Our starting design was a 69-residue minibinder with two helices, both lying against a mostly helical target, an HTH merR-type domain-containing protein from Bacillaceae.

The target's sequence: MLFTTGEVYKITGLTERSIRYYSNLDLLNTKKNANGQLVLFKSDLEKIVQILAAKITGYKLKDLIDQQPSLTFIKNDMTQMIADLENILFHLDLTDSEENLMKNIKLLQNYNTRYLRNR

The starting binder's sequence: QEELDEFLKIFEKMIKLYFKIIEALKKSNFEDFKEFVDFLESQAKKHEPIADFFNKLQKELKKKEKKKN

Computed backbone of the complex, before any changes:
């Protein structure tokens, strides 16, 4: 099953520029049809899903060239991020003091460090 | 398919949490929070188009599966 970049854009809003960018990084296995149009396999769409999901969790594209994390691994990362965000929101909802403010700053700093340090 | 649906639910929940936290931080109006607000706003802007992509792709794959039969 093959998709043109125009079909992908119409379906998803993902631009051809983005698709060419990922293909130039060797993250996709696209090819050109007889008219010179860039075409994607279904497996390329699945790779795009994984690329976009990884970017949500703080991966840089250069890190993905060697190894793309599975969607399941990314989902587990997001579940942990949600738990940490819920904790931050809980403390913010209770905030009406200087001590809680400093606690919230530390929670935000820890969130940022935790999810960026390992990426 | 089920894996994608579960991922989308988690993803939408995270986006809602980002907006709630952004709103709460803006109410405090402390300069110390500005960098965190900017960070969270940039993440939310990245996430919305990705969520649209996943939802649209999922719908198209379901349509093609039904037409096969």
């Amino acid at each position: 099953m093959l998709f043109t970049t125009g079909e992908v854009y119409k379906i998803t809003g993902l631009t051809e520029r983005s698709i060419r960018y990922y293909s130039n990084l060797d993250l996709l296995n696209t090819k050109k049809n007889a008219n010179g149009q860039l075409v994607l396999f279904k497996s390329d769409l699945e790779k795009i899903v994984q690329i976009l999901a990884a970017k949500i969790t703080g991966y840089k594209l250069k890190d993905l060239i060697d190894q793309q994390p599975s969607l399941t691994f990314i989902k587990n990362d997001m579940t942990q991020m949600i738990a940490d965000l819920e904790n931050i929101l809980f403390h913010l909802d209770l905030t009406d003091s200087e001590e809680n403010l400093m606690k919230n700053i530390k929670l935000l700093q820890n969130y940022n460090t935790r999810y960026l340090r390992n990426r | 398919q089920e894996e994608l649906d579960e991922f989308l639910k988690i993803f939408e929940k995270m986006i809602k949490l980002y907006f709630k936290i952004i709103e709460a931080l803006k109410k405090s109006n402390f300069e110390d929070f500005k960098e965190f607000v900017d960070f969270l706003e940039s993440q939310a802007k990245k996430h919305e188009p990705i969520a649209d992509f996943f939802n649209k792709l999922q719908k198209e794959l379901k349509k093609k599966e039904k037409k096969k039969n």

The binder's first helix followed the target from Leu71 to Leu92, with Glu6 and Lys13 forming salt bridges to target Lys75 and Glu86. Its second helix ran from target Leu101 and Leu108, past Ile56, to Ile11.

Every structure and verdict here came from computation, with no affinity measured. Each round edited the best design so far, which we'll call the template. Edited residues always belong to the binder, and the partners they touch belong to the target.

## Round 1: Ala24 and Leu57

We began with A24I and L57N. Ala24 rested on Leu92, while Leu57 grazed Ile11, Thr12, Leu45 and Val49. The pair was predicted to be neutral, so the template stayed. Ile24 kept the same partner, and Asn57 only brushed Met1, Phe3 and Lys42, apparently trading one marginal contact for another.

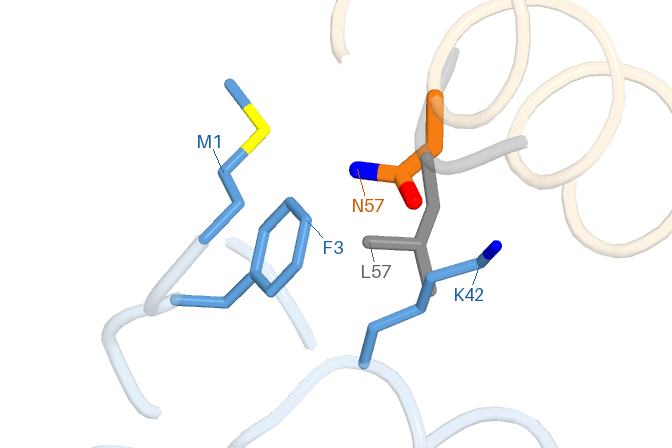
L57N near target Met1, Phe3 and Lys42, with the old binder laid onto the new pose; old side chains are gray, new ones orange and target residues blue. Only one of the repeated predictions is pictured each time, with dashes for its possible hydrogen bonds; the text goes by what most predictions agree on, which may be fewer bonds.

## Round 2: Phe7, Ile10 and Leu40

Next came F7L, I10Y and L40F. Phe7 touched Ala53, Leu71, Lys75 and Met78; Ile10 touched Lys75, Met78 and Ile82; Leu40 had no steady partner. This design ranked far better and became the template. Leu7 kept only Leu71, Tyr10 retained its predecessor's partners, and Phe40 reached Leu85, Leu108 and Tyr111. A larger ring bridging two target helices is a plausible explanation, though no edit was tested alone.

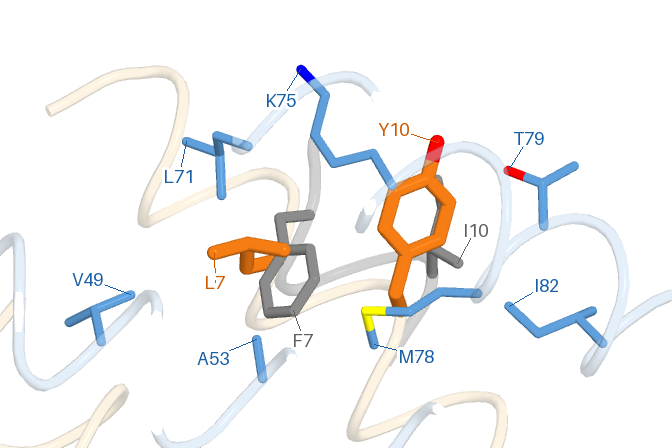
F7L and I10Y beside target Leu71, Lys75, Met78 and Ile82.

## Round 3: Tyr18, Ile21 and His47

Consider Y18T, I21H and H47W. Tyr18 lay on Leu85 and hydrogen-bonded to Tyr111, Ile21 sat among Leu85, Ile88 and Leu89, and His47 met Ile56. The edits were predicted to be strongly deleterious and were dropped. No reliable pose emerged. Losing the tyrosine ring or putting polar histidine among greasy side chains could each be responsible, as could tryptophan's bulk.

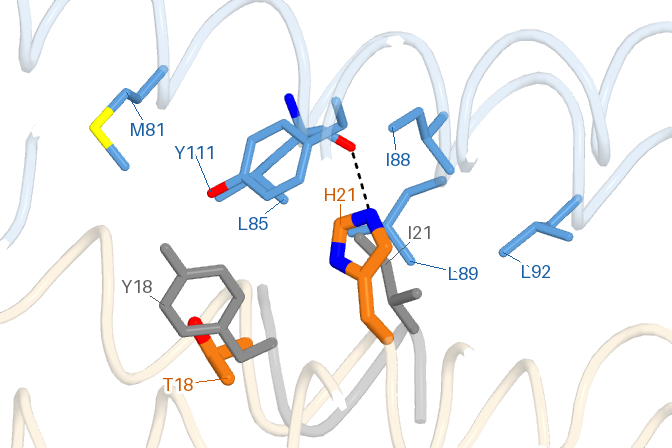
I21H and Y18T with target Leu85, Ile88, Leu89 and Tyr111.

## Round 4: Ile21, Phe30 and Phe33

I21F revisited that patch, alongside F30K and F33Y. Phe30, in the loop, touched Leu101, and Phe33 lay against Leu92, Leu101, Asn104, Ile105 and Leu108. The ranking hardly moved, and the template stood. Phe21 added Leu92 and Leu108, Lys30 paired with Asp96, and Tyr33 hydrogen-bonded to Asn104. Losses elsewhere, including binder Tyr18's hydrogen bond, may have offset these gains.

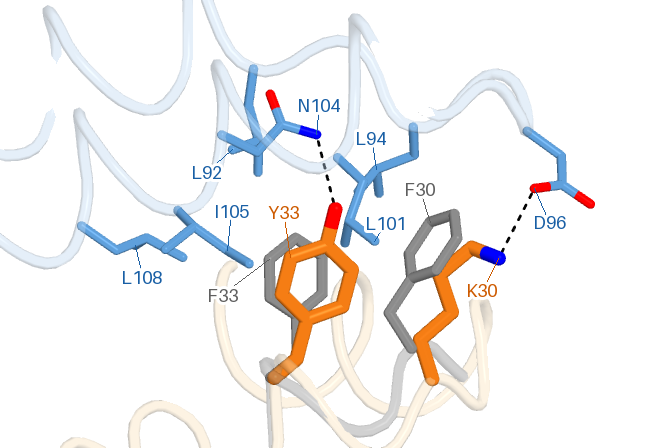
F33Y and F30K near target Asp96, Leu101 and Asn104.

## Round 5: Leu17 and Lys46

This round combined L17K and K46P. Leu17 nestled against Ile82, Leu85 and Glu86, whereas Lys46 scarcely reached Ile56. The variant ranked far worse and was discarded. Its placement was uncertain, but there are two suspects: burying a charge is costly, and proline disrupts helices.

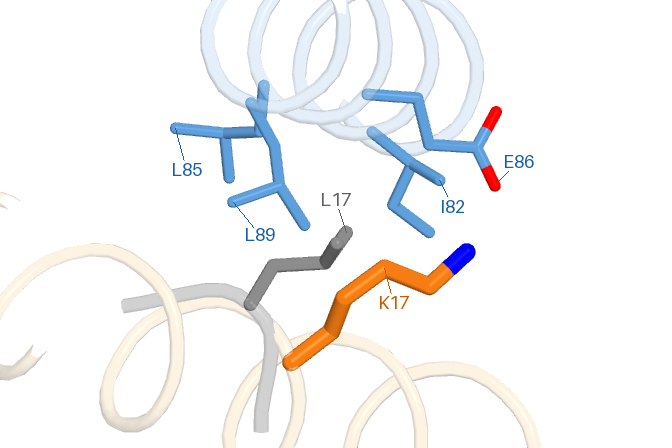
L17K, laid onto the earlier pose, by target Ile82, Leu85 and Glu86.

## Round 6: Leu4, Phe11 and Lys13

Now take L4A, F11W and K13M. Leu4 touched Val49; Phe11 touched Ala53, Ile56 and Met78; Lys13 lay along Ile82 and paired with Glu86. The prediction was deleterious, leaving the template unchanged. Ala4 lost its contact, Trp11 found no new partner, and Met13 kept Ile82 without the salt bridge. The lost packing and charge pairing probably went uncompensated.

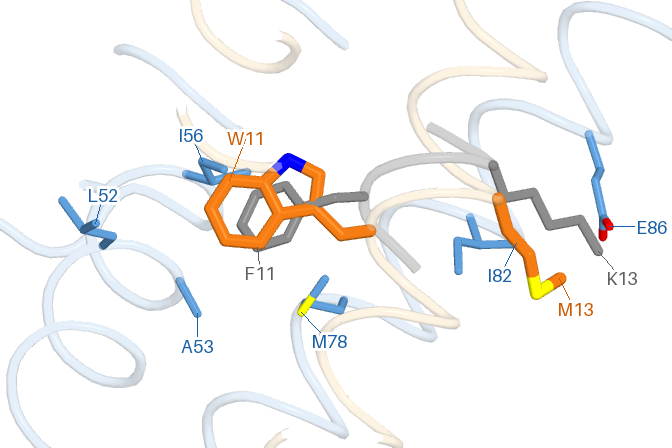
F11W and K13M with target Ala53, Ile56, Met78, Ile82 and Glu86.

## Round 7: Lys56 and Lys64

K56Q and K64Q replaced lysines touching Ile11 and Thr12, and Met1 and Phe3, respectively. They were predicted to be neutral and were not kept. Gln56 retained Ile11, and Gln64 retained Phe3. Neither lysine had formed a salt bridge with the target, which may be why their charges seemed dispensable.

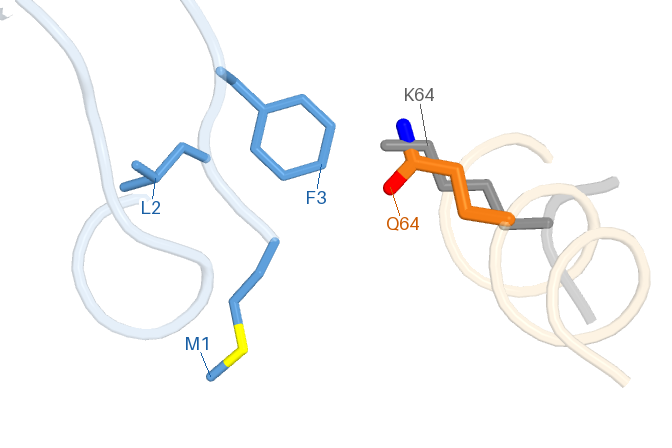
K64Q beside target Met1, Leu2 and Phe3.

## Round 8: Leu7, Lys13 and Gln43

Here the edits were L7Q, K13L and Q43V. Leu7 contacted Leu71, Lys13 had its Ile82 contact and Glu86 bridge, and Gln43 lacked a steady partner. They ranked far worse than the template, which remained. Without a trustworthy pose, we can only suspect the polar group at position 7, the missing charge at 13, or valine's poor fit to a helix.

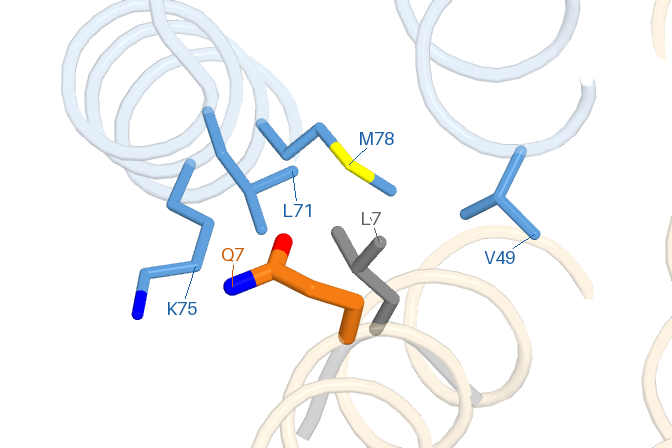
L7Q, laid onto the earlier pose, near target Val49, Leu71, Lys75 and Met78.

## Round 9: Leu7, Phe40 and Phe53

L7E changed Leu71's partner again, together with F40V and F53A. Phe40 spanned Leu85, Leu108 and Tyr111, and Phe53 covered Thr12, Leu14, Ile48 and Leu52. Predicted to be strongly deleterious, the set was rejected. The binder had no dependable placement, perhaps because hydrophobic packing was stripped from widely separated sites at once.

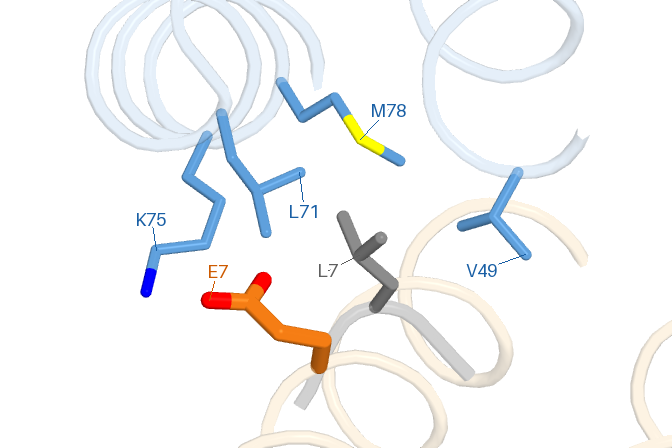
L7E, laid onto the earlier pose, near target Val49, Leu71, Lys75 and Met78.

## Round 10: Met14, Phe30 and His47

We turn to M14R, F30E and H47N. Met14 sat against Met78, Met81 and Ile82, Phe30 against Leu101, and His47 against Ile56. The result ranked worse and was set aside. Glu30 still touched Leu101, while Asn47 only skimmed Ile56. Arg14 hydrogen-bonded to Ile56's backbone, but lay among Met78, Met81 and Leu85, where one bond may not have repaid burying its charge.

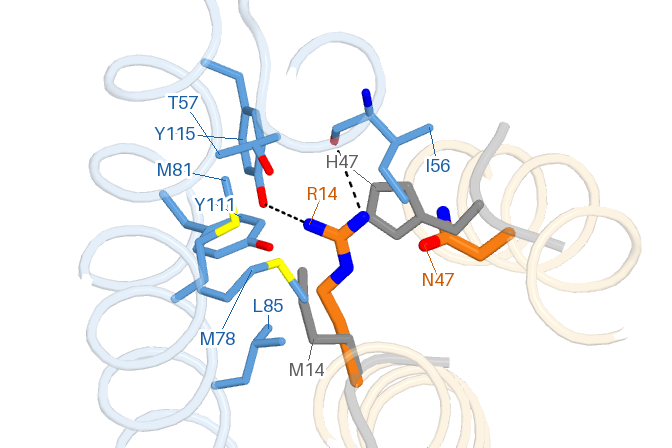
M14R and H47N with target Ile56, Met78, Met81 and Leu85.

## Round 11: Glu6, Lys13 and Leu17

E6Q and K13Y replaced the salt-bridge partners of Lys75 and Glu86, and L17W enlarged the residue facing Ile82, Leu85 and Glu86. Together they ranked far worse, so the template held. No convincing pose was found. Both charge pairs were now impossible, and tryptophan may have crowded a site suited to leucine.

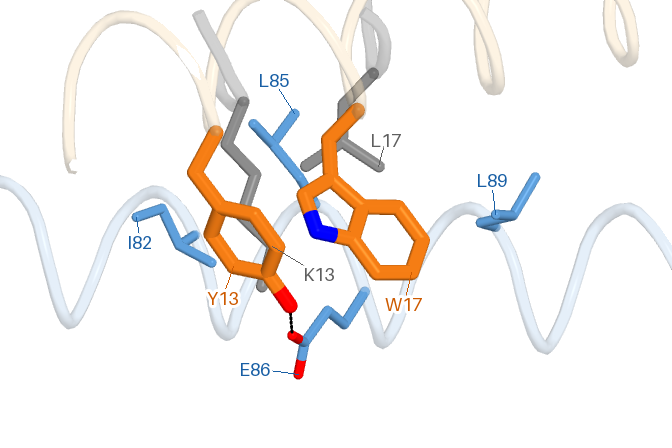
L17W and K13Y by target Ile82, Leu85, Glu86 and Leu89.

## Round 12: Lys46, His47 and Lys62

Next were K46D, H47N and K62E. Lys46 grazed Ile56, His47 leaned on it, and Lys62 had no regular partner. The predicted effect was neutral, and nothing was carried forward. Asn47 maintained the Ile56 contact, while neither acid engaged the target steadily. That suggests H47N was not the main problem in round 10.

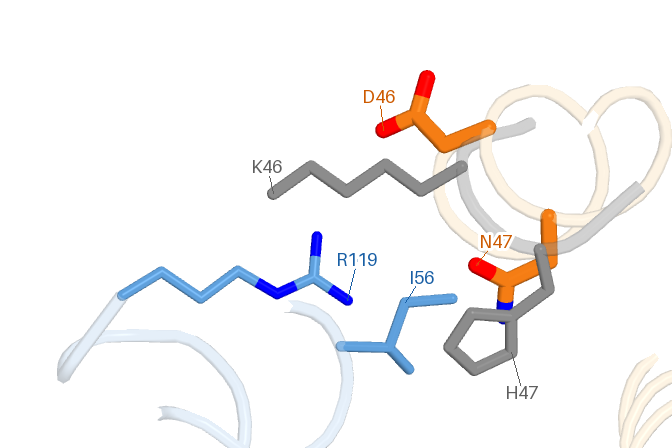
H47N and K46D near target Ile56 and Arg119.

## Round 13: Phe11, Leu25 and Phe33

F11T and L25A accompanied a repeat of F33Y. Phe11 touched Ala53, Ile56 and Met78, Leu25 touched Leu92, and Phe33 occupied the patch around Asn104. The combination was predicted to be beneficial and became the template. Thr11 kept only Ile56, Ala25 nearly released Leu92, and Tyr33 again hydrogen-bonded to Asn104. Binder Met14 and Ile21 picked up Ile56 and Leu92, so trimming may have let neighbors settle closer. The hydrogen bond also appeared in neutral round 4, so we cannot simply credit it.

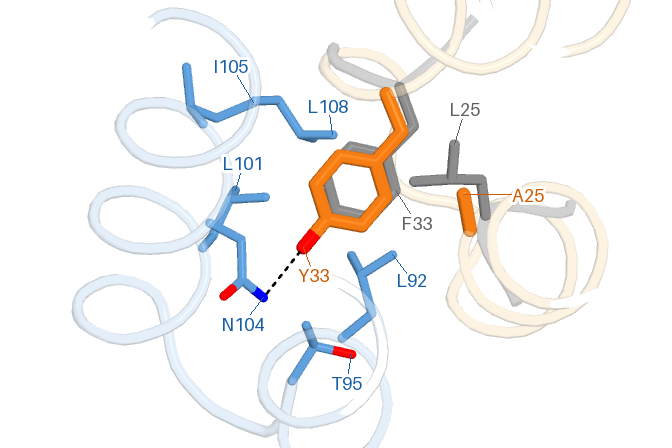
F33Y and L25A with target Leu92, Leu101, Asn104 and Leu108.

## Round 14: Glu3, Glu31 and Asp32

Then came E3D, E31K and D32E. Glu3 brushed Leu71 and Lys75, Glu31 had no steady contact, and Asp32 touched Leu101 and Ile105. This variant ranked better and took over as template. Lys31 stayed unengaged and Glu32 kept the same partners, but Asp3 settled on Leu71 and formed a salt bridge with Lys75. That added charge pair may explain the gain, though it was not isolated.

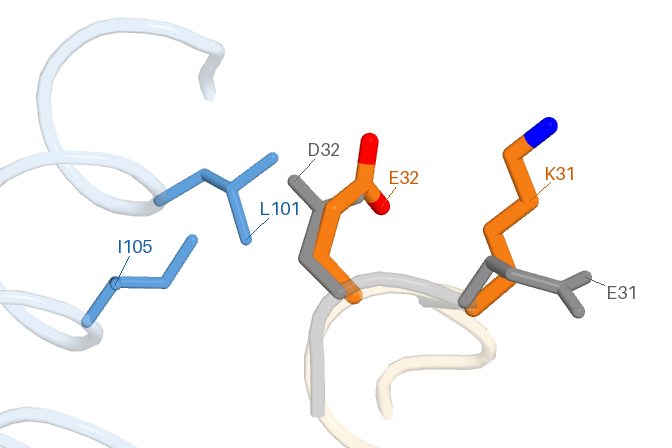
D32E and E31K near target Leu101 and Ile105.

## Round 15: Lys13, Phe30 and Phe53

K13M returned with F30N and F53Q. Lys13 touched Ile82 and bridged to Glu86, Phe30 touched Asp96 and Leu101, and Phe53 covered Thr12, Leu14, Ile48 and Leu52. The prediction was strongly deleterious, and the edits were abandoned. Met13 lost the bridge, Asn30 kept only Leu101, and Gln53 let go of Leu14 and Ile48. Like alanine earlier, glutamine probably could not replace the ring's hydrophobic surface.

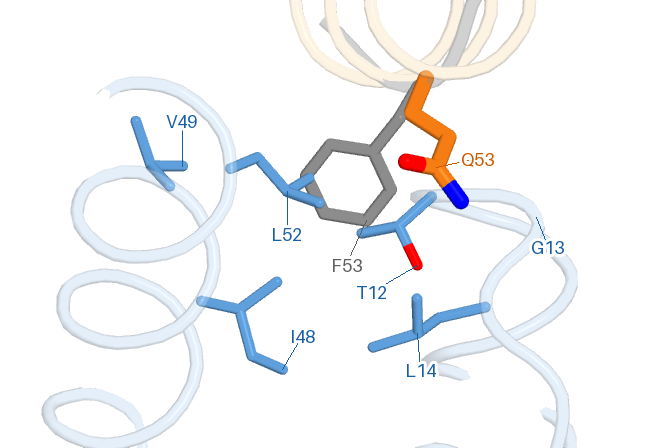
F53Q among target Thr12, Leu14, Ile48 and Leu52.

## Round 16: Phe36, His47 and Lys56

Now consider F36D, H47N and K56R. Phe36 lay across Ile105, Leu108 and Gln109, His47 touched Ile56, and Lys56 touched Thr12. The design ranked worse, and we kept the template. Asn47 held its contact and Arg56 added Ile11. Asp36 gained a hydrogen bond to Asn112 and a salt bridge to Arg117 but lost Ile105 and Gln109, suggesting that exposed polar bonds were a poor exchange for aromatic packing.

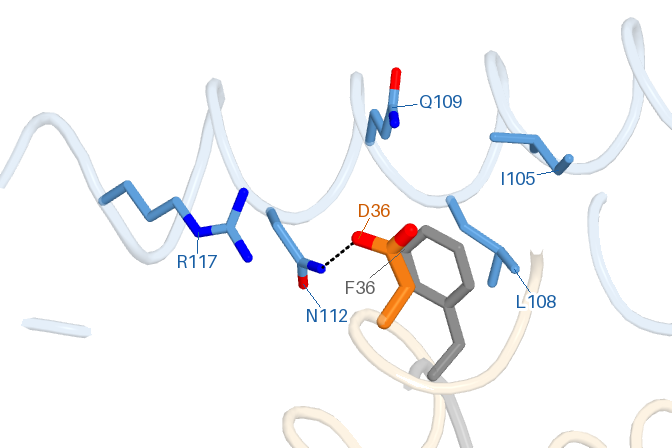
F36D with target Ile105, Leu108, Asn112 and Arg117.

## Round 17: Phe36 and Leu61

F36Y changed the same ring over Ile105, Leu108 and Gln109, while L61Y replaced a leucine with no steady partner. The pair was predicted to be beneficial, giving us a new template. Tyr36 preserved the old contacts, and Tyr61 reached Lys42. Keeping the ring while extending the interface may have helped, although the edits cannot be separated.

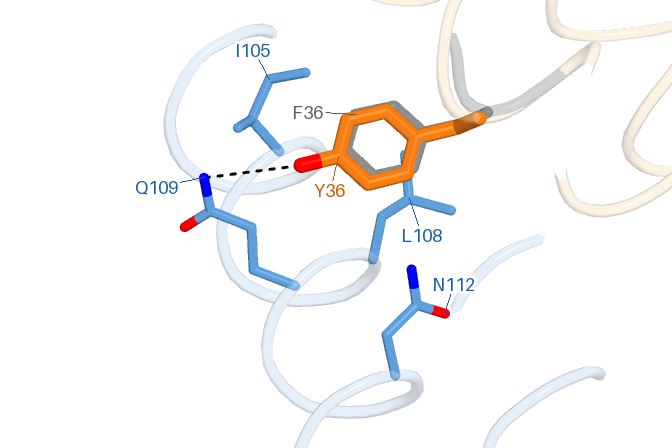
F36Y against target Ile105, Leu108 and Gln109.

## Round 18: Lys13, Phe39 and His47

This round brought K13R, F39M and H47N. Lys13 met Ile82 and Glu86, Phe39 lay against Tyr111, Asn112 and Leu116, and His47 touched Ile56. The variant ranked far worse and was not adopted. There was no reliable pose to explain why. Since arginine preserves the charge and Asn47 had been tolerated, losing Phe39's ring is a reasonable suspect, but every design that replaced Lys13 also ranked lower.

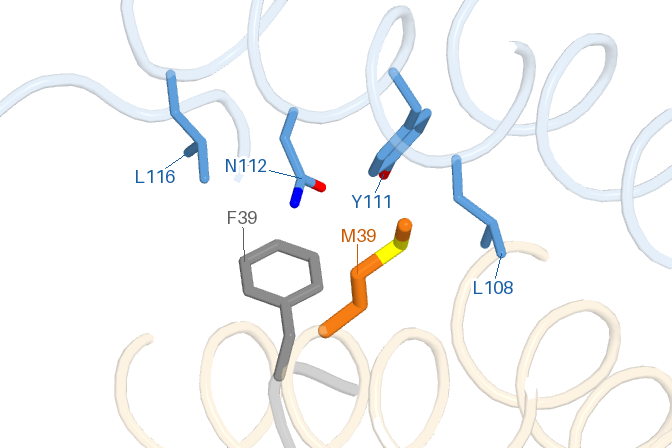
F39M, laid onto the earlier pose, near target Tyr111, Asn112 and Leu116.

## What the target wants

The best design overall came from round 17. It carried the edits of rounds 2, 13, 14 and 17, ranked far better than the start, and had a confidently predicted interface.

Its sequence: QEDLDELLKYTEKMIKLYFKIIEAAKKSNFKEYKEYVDFFESQAKKHEPIADFFNKLQKEYKKKEKKKN

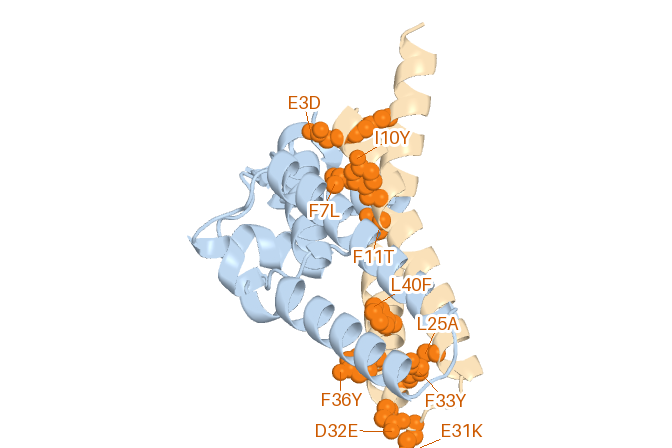
The final complex, with the target pale blue, the binder pale orange and side chains that differ from the start as orange spheres.

Because edits came in groups, each positional lesson is an inference. On the binder's first helix, the predictions favored hydrophobic side chains at Leu7, Met14, Leu17 and Ile21, with rings at Tyr10 and Tyr18, covering the target stripe from Met78 to Leu92. Smaller residues served at positions 11 and 25. Beside this stripe, the predictions favored acids at 3 and 6 for target Lys75, and lysine at 13 for target Glu86.

On the second helix, they favored aromatics: binder Tyr33, Tyr36, Phe39 and Phe40 against the target stretch from Leu101 to Leu116, Phe53 and Phe54 around target Val49 and Leu52, and perhaps Tyr61 at target Lys42. Binder positions 46, 56, 62 and 64 tolerated polar substitutions.

They argued against charged or polar groups at binder positions 7, 14, 17 and 21, against replacing the rings at 36, 39, 40 and 53 with non-aromatic residues, against giving up Lys13, and probably against proline within a helix.